Tuning a minibinder against an MnmC-like methyltransferase domain

The target was a bacterial MnmC-like methyltransferase domain-containing protein, and its sequence may represent just one domain. The site combined an acidic stretch of surface, a loop rich in proline and leucine, and a neighbouring helix.

Target sequence: MASKPVLTEDGSVTRFHPEYEEHYHSMCGAHKEALKRFVEPCRLIEVALQKGAIRFLDVGFGLGVNLGIALHELQSRAPKVSIEVVSLEKELLSLSDLRPHIASLPGKETSTLLEQLVVEGEVSNTGLKMELIQGDALEQVPLLPGEFDAIFLDPFSPKKNPEPWQAHFLGALWEVSSKGGILSTYSAAASVRMSLMRAGWEIGLGPRVGRKSSGTLASKGSVDPPLPALDPKQRRSLEKRLTE

Starting binder, 94 residues: MSRMRKIRRKVKQALLLFAGNLLKGKYGYTGEYLKAMRKMAYFIEGYDWSKIKTEEDAIEFAREVAEVLKENYGIDKEEEVKKVIEEIRKIFKE

In silico complex, binder last:
């Protein structure tokens, strides 16, 4: 199959190849997913502007895309707000494996900051404090002082005896969340929603992003506006199971 | 002072893990552990890390962390204190 030059959505030129169509859409989709799954539902910009500062927890650095898009949005749309982020990753990829994904982020400033974060484990500039901790989130979250205004939970990985462990871990996340803090996760599984509720979170319906099912939002206490409601029948089913 | 900043970060993480492992050992991964660990995390993070200029400074603070664990949680694990002190010595030699 012959490749074709294609102008991408960011203005660059690439060669379209049928076998690589999936890769191109995945990169574009990952940026949209970061915005629609994490930045917007956690109300990251709104909270930052309201408080004059934002501190968020990125559980699962992964390819750095969620953090990178969040950082770019904050610096673009809330440029005078102080930013703190703690990012956790159990198995950090090498810089060479991460570089194509970091380089795809909007803005060279964002890419430079993320490369520094990967290489040094921290960035500390005026109005910006970032830390990347390589470790098991189960062990690391309870060690984190302070409070987080938003939590990106991506991915969720239960361990041995998953239901009790899930609730205690989600409880650790609740403990480090600010009042009104919002957690977002991909999972719409009833077991995950039950564990969030048992840990003390108030849950809501996450947005559907692309072809994926809706995820879950959770807040520490009430938020205004309220989180999108779960279907009433589904909510009643979860609440019945909590009392069992 | 990039080198000293990295040393302080490594020492802080070692002490956080030291406290966390001891509290988790006593209480299990439970609500009581989570509450105790948050208090220890605030204590360790809130320390004036600029006072850590030498290996001896860090060891002195490690002993203070151990004393807080003993006084507030009844944790008196001399061998674990020796292990974290040795880890601190290794951090300063790197």
């Amino acid at each position: 199959m012959a490749s074709k030059p294609v102008l991408t959505e960011d203005g660059s030129v690439t060669r379209f190849h049928p076998e690589y169509e999936e890769h191109y859409h995945s990169m574009c989709g990952a940026h949209k997913e970061a915005l629609k799954r994490f930045v917007e539902p956690c109300r990251l910009i709104e909270v930052a502007l309201q408080k004059g500062a934002i501190r968020f927890l990125d559980v699962g650095f992964g390819l750095g895309v969620n953090l990178g898009i969040a950082l770019h949005e904050l610096q673009s749309r809330a440029p005078k707000v102080s930013i703190e982020v703690v990012s956790l990753e159990k198995e950090l990829l090498s810089l060479s494996d991460l570089r194509p994904h970091i380089a795809s982020l909007p803005g060279k400033e964002t890419s430079t900051l993320l490369e520094q974060l990967v290489v040094e484990g921290e960035v500390s500039n005026t109005g910006l404090k970032m830390e990347l901790i390589q470790g098991d989130a189960l062990e690391q979250v309870p060690l984190l002082p302070g409070e987080f205004d938003a939590i990106f939970l991506d991915p969720f990985s239960p361990k041995k005896n998953p239901e009790p462990w899930q609730a205690h871990f989600l409880g650790a996340l609740w403990e480090v969340s600010s009042k009104g803090g919002i957690l977002s996760t991909y999972s719409a599984a009833a077991s995950v929603r039950m564990s969030l509720m048992r840990a003390g979170w108030e849950i809501g319906l996450g947005p559907r992003v692309g072809r994926k099912s809706s995820g879950t939002l959770a807040s520490k206490g009430s938020v205004d506006p309220p989180l999108p409601a779960l279907d009433p029948k589904q909510r009643r089913s979860l609440e019945k199971r909590l009392t069992e | 002072m990039s080198r000293m900043r990295k040393i302080r970060r490594k020492v802080k993480q070692a002490l956080l893990l030291f406290a966390g492992n001891l509290l988790k050992g006593k209480y299990g991964y439970t609500g009581e552990y989570l509450k105790a660990m948050r208090k220890m995390a605030y204590f360790i993070e809130g320390y004036d890390w600029s006072k850590i200029k030498t290996e001896e400074d860090a060891i002195e603070f490690a002993r203070e962390v151990a004393e807080v664990l003993k006084e507030n949680y009844g944790i008196d694990k001399e061998e674990e204190v020796k292990k974290v002190i040795e880890e601190i010595r290794k951090i300063f030699k790197e």

All structures and binding changes described here came from computation, with no measurement to confirm them.

The binder's first helix faced the target's Glu120, Glu122 and Glu131, while its second lay along the target's loop from Pro142 to Gly146. Each variant was made from the running best, initially the starting design, and compared with it. Mutations always refer to the binder.

Arg5→Ser, in the first helix, was predicted to be very harmful. Arginine had rested against the target's Glu122 and formed a salt bridge with it. Serine is short and uncharged, so it probably could not replace that pairing, and the variant had no reliable modelled placement.

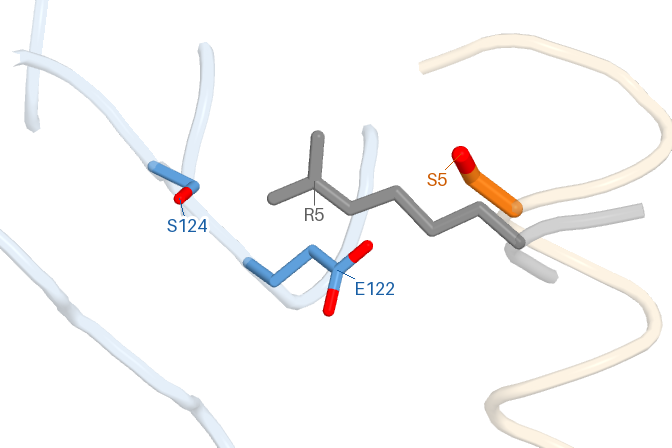
Arg5→Ser near the target's Glu122 and Ser124, with the old side chain gray, the new one orange and target residues blue. Each close-up shows one of several predicted models, with close polar atoms joined by dashes; the text counts only contacts that most of the models share.

One turn along, Arg9→His also came out as severely harmful in the prediction. Arg9 had formed salt bridges with the target's Glu122 and Glu131 and a hydrogen bond to its Gly121 backbone. Histidine, shorter and mostly neutral, seems poorly equipped to span these groups, and no dependable complex emerged.

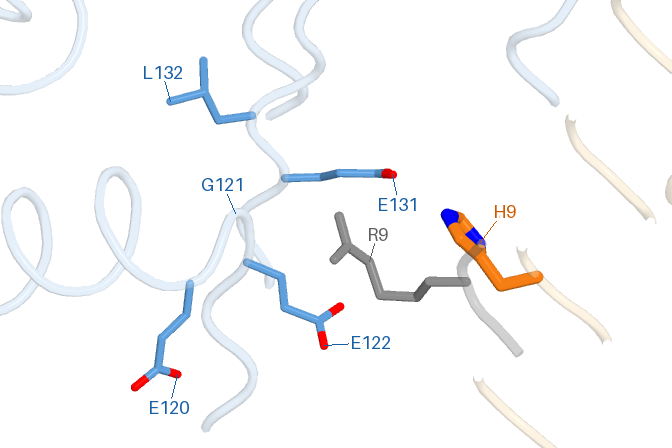
Arg9→His beside the target's Gly121, Glu122 and Glu131.

Arg9→Asn was likewise predicted to do great harm, leaving the binder's position uncertain. Asparagine can donate hydrogen bonds, but it lacks arginine's reach and charge, which suggests that polarity alone was insufficient among these glutamates.

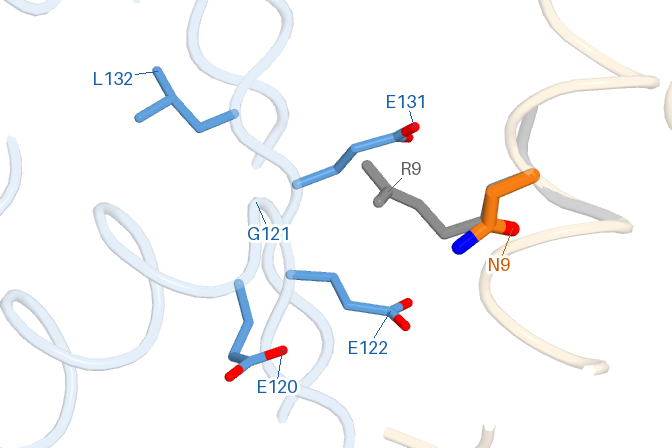
Arg9→Asn, overlaid on the earlier pose, with the target's Gly121, Glu122 and Glu131.

In the second helix, Ala41→Gln was predicted to be strongly harmful. Alanine's methyl group had sat against the target's Leu143 and Pro145. A longer, polar side chain may have crowded this nonpolar contact, though there was no trustworthy structure to show it.

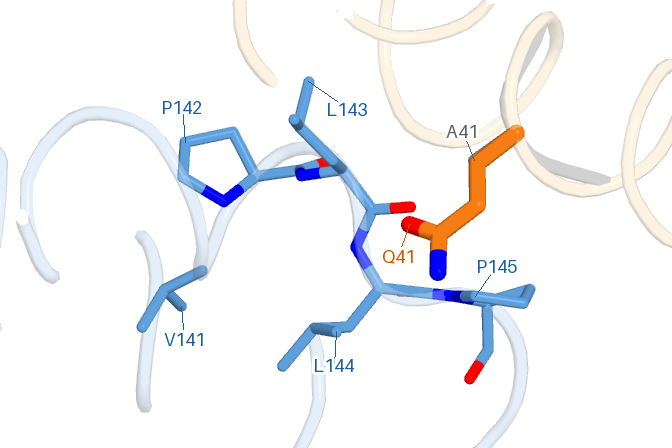
Ala41→Gln, overlaid on the earlier pose, with the target's Leu143 and Pro145.

For Tyr29→Phe, in the loop between those helices, the predicted harm was large. Tyrosine had lain against the target's Leu138, Pro142 and His168 and hydrogen-bonded to the Leu138 backbone. Phenylalanine lacks only the hydroxyl, so that group apparently mattered, but without a credible placement its role stayed unclear.

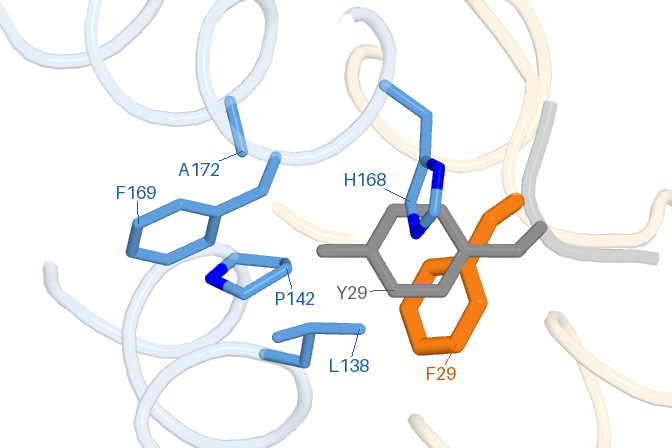
Tyr29→Phe among the target's Leu138, Pro142 and His168.

Arg5→His together with Leu16→Phe, both in the first helix, was predicted to be very harmful. The first mutation removed the charge facing the target's Glu122, and the second put a bulky ring where leucine had met its Leu143. No convincing complex resulted, and either change could have been responsible.

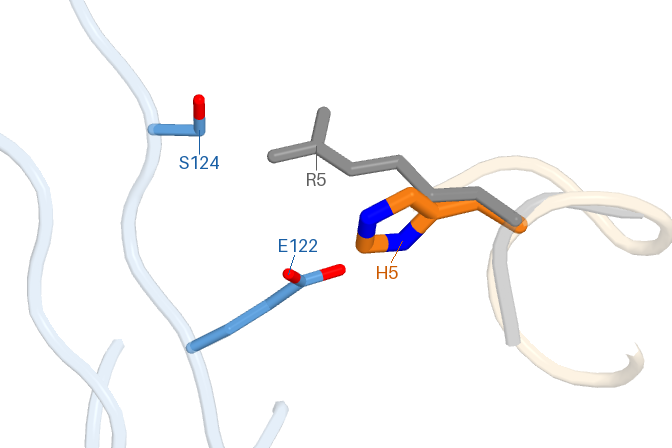
Arg5→His, overlaid on the earlier pose, near the target's Glu122 and Ser124.

Pairing Arg9→His with Met37→Gln proved highly harmful in the prediction, again with no settled placement. Met37, in the second helix, had covered the target's Pro142 and Leu143, and glutamine brought a polar group there. Because Arg9→His had been so damaging alone, this variant said little about position 37.

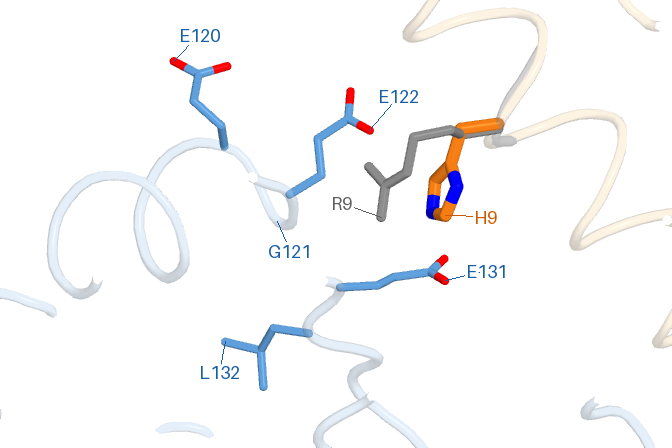
Arg9→His, overlaid on the earlier pose, facing the target's Glu122 and Glu131.

Ala41→Ile was predicted to be severely harmful, and the binder could not be positioned reliably. Isoleucine's nonpolar character should suit the target's Leu143 and Pro145. That it fared as badly as glutamine points to size as the likely problem where the helix runs close to the loop.

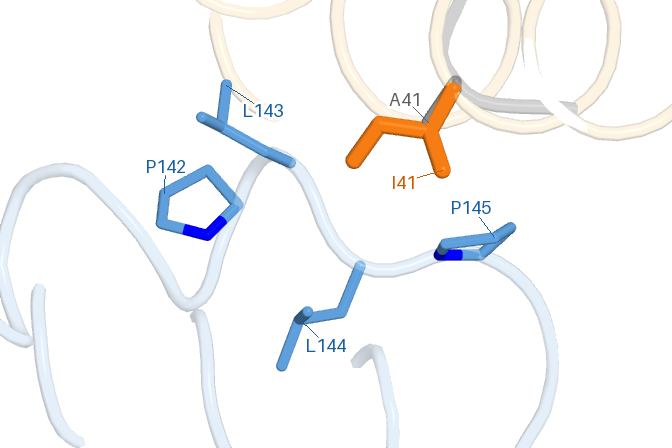
Ala41→Ile, overlaid on the earlier pose, against the target's Leu143 and Pro145.

Met37→Trp combined with Glu45→Phe was also predicted to do great harm. These second-helix residues had touched the target's loop, Met37 at Pro142 and Leu143, and Glu45 at Pro145. Aromatic rings often stack well on proline, but here they may have lacked room. No dependable structure emerged, and their separate effects remained unknown.

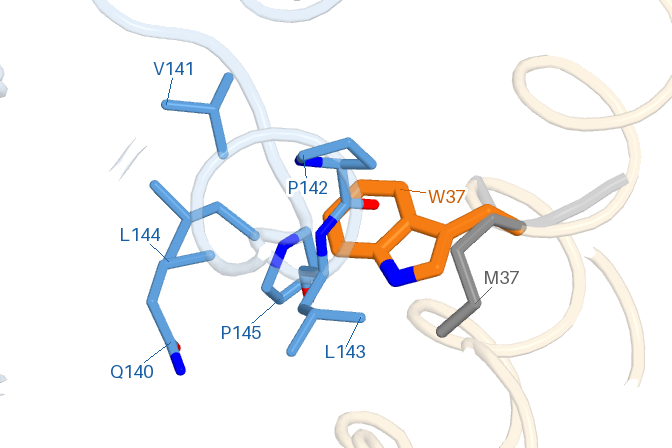
Met37→Trp, overlaid on the earlier pose, by the target's Pro142 and Leu143.

Lys12→Arg with Gly31→Gln was predicted to be very helpful. Neither original residue had held a consistent contact. Arg12, in the first helix, now formed a salt bridge with the target's Glu131, and Gln31, in the second, hydrogen-bonded to its Glu175. The binder's Tyr42 also settled against the target's Pro145. Arginine's broad charged tip suits a carboxylate, and glutamine favors a helix more than glycine does, but neither mutation could be credited alone. Both were carried forward in the new running best.

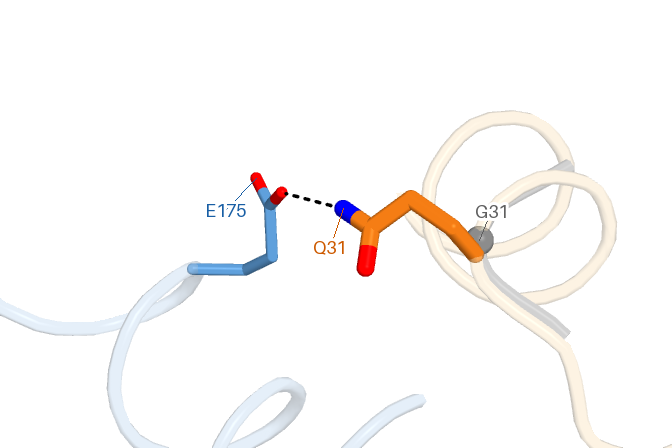
Gly31→Gln with the target's Glu175.

Met37→Ala was helpful in the prediction and joined the running best. Alanine kept the contact with the target's Pro142 but gave up Leu143. The binder's Gln13 switched its hydrogen bond from the target's Gln140 to Glu131, and the binder's Arg38 gained one to the target's Leu144 backbone. Meanwhile the binder's Leu17 left Leu143, and Tyr29 lost its bond to the Leu138 backbone, so that bond alone probably did not explain the Tyr29→Phe result. The smaller side chain may have let the helix seat better on the loop.

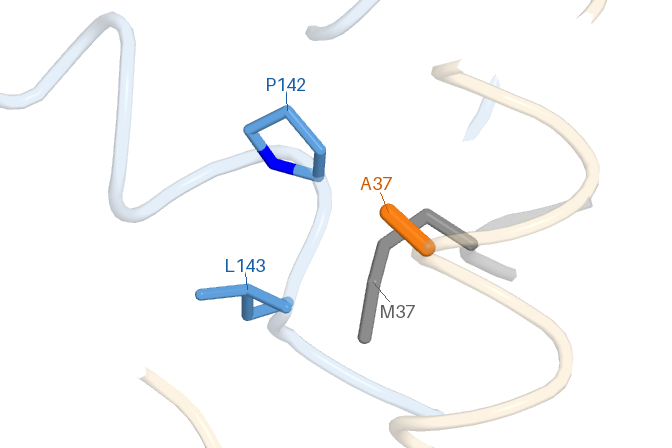
Met37→Ala beside the target's Pro142 and Leu143.

Lys35→Arg, in the second helix, was predicted to be harmless, with no real gain. Neither side chain engaged the target consistently, and the charge was preserved, so little change would be expected. The running best kept lysine.

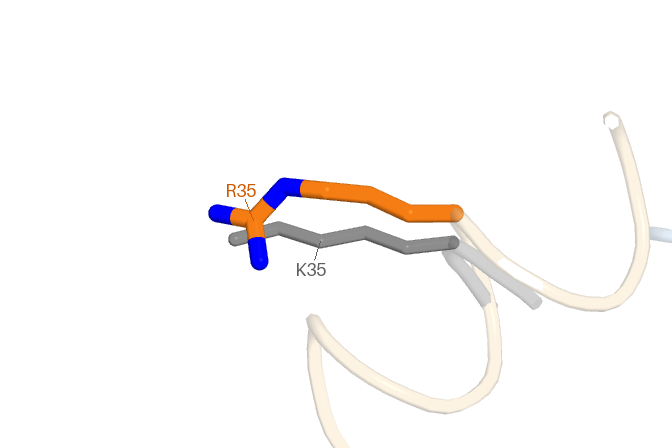
Lys35→Arg, with no target residue close enough to draw.

The prediction for Arg9→Glu was strongly harmful. In the running best, Arg9 hydrogen-bonded to the backbone of the target's Gly121 and Leu132, lay against Gly121 and Glu122, and paired with Glu131. Glutamate cannot donate those bonds and would probably be repelled by its acidic neighbours. As with histidine and asparagine, no reliable complex was found.

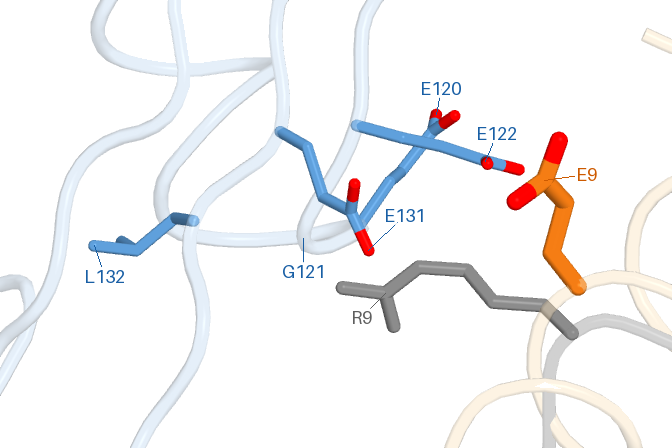
Arg9→Glu among the target's Gly121, Glu122, Glu131 and Leu132.

Ile75→Val was predicted to be harmless but no better, and was not kept. This loop position had no lasting target contact with either residue. The binder's Gln13 lost its hydrogen bond to the target's Glu131, apparently at little cost.

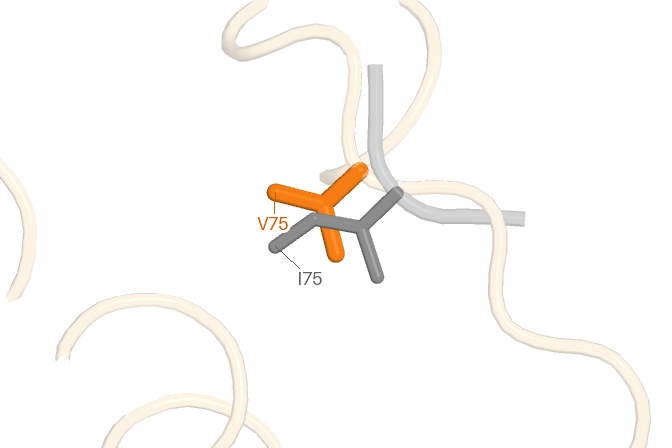
Ile75→Val, with no target residue within drawing range.

Glu45→Ser was predicted to be helpful and became part of the running best. Serine touched the target's Pro145 just as glutamate had, so the contacts did not explain the gain. Removing a negative charge near an acidic target, or trimming bulk beside the loop, may have contributed.

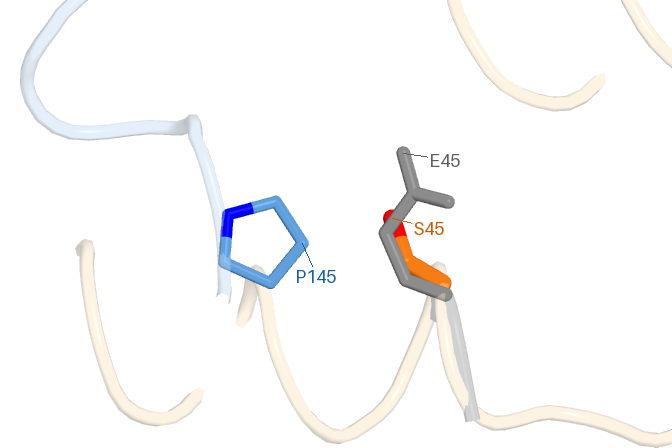
Glu45→Ser against the target's Pro145.

Lys6→Arg, in the first helix, came out as harmless in the prediction, without improving on the running best. Lysine's salt bridge to the target's Glu120 disappeared, arginine found no stable partner, and the binder's Arg5 lost a hydrogen bond to the target's Ser124. Those contacts therefore seemed dispensable. Lysine was retained.

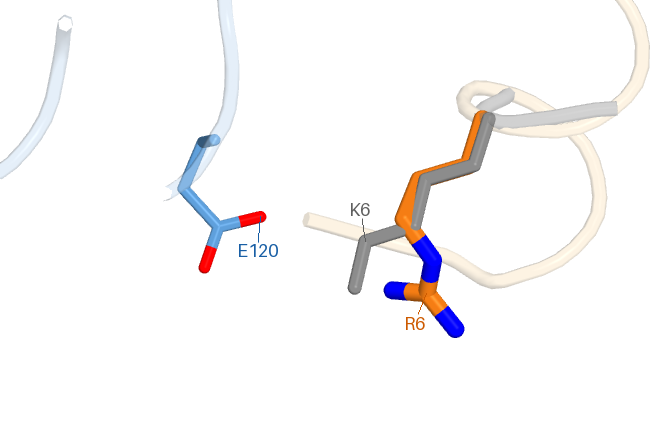
Lys6→Arg near the target's Glu120.

The overall best design carried Lys12→Arg, Gly31→Gln, Met37→Ala and Glu45→Ser. It was predicted to bind far better than the starting design, with a confidently modelled interface, although Gln31's bond to the target's Glu175 no longer appeared consistently.

Final binder: MSRMRKIRRKVRQALLLFAGNLLKGKYGYTQEYLKAARKMAYFISGYDWSKIKTEEDAIEFAREVAEVLKENYGIDKEEEVKKVIEEIRKIFKE

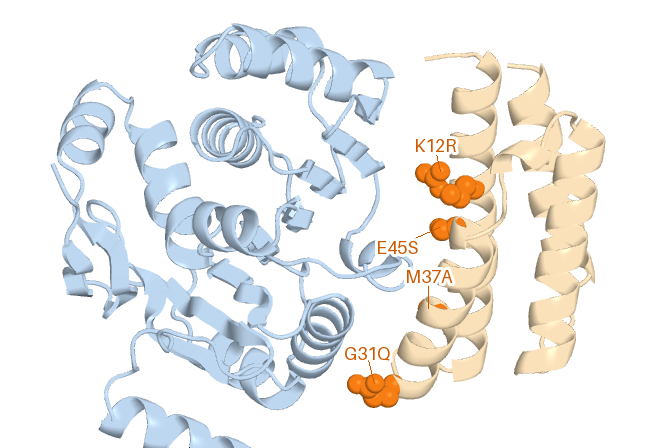
The final complex, with the target pale blue, the binder pale orange and side chains that differ from the start as orange spheres.

Against this target, the predictions favored long, positive side chains facing Glu122 and Glu131: arginine at binder positions 5 and 9, and possibly 12, which was changed only alongside position 31. Along the target's Pro142 to Pro145 loop they favored small residues, with alanine at binder positions 37 and 41 and serine at 45. They also preferred the binder's Tyr29 to phenylalanine beside the target's Leu138 and His168. The binder's Tyr33, Leu34, Arg38 and Tyr42 supplied further packing and backbone hydrogen bonds but were never varied. The predictions argued against shortening or neutralizing Arg5 and Arg9, reversing the charge at position 9, and adding bulk against the loop, especially at position 41.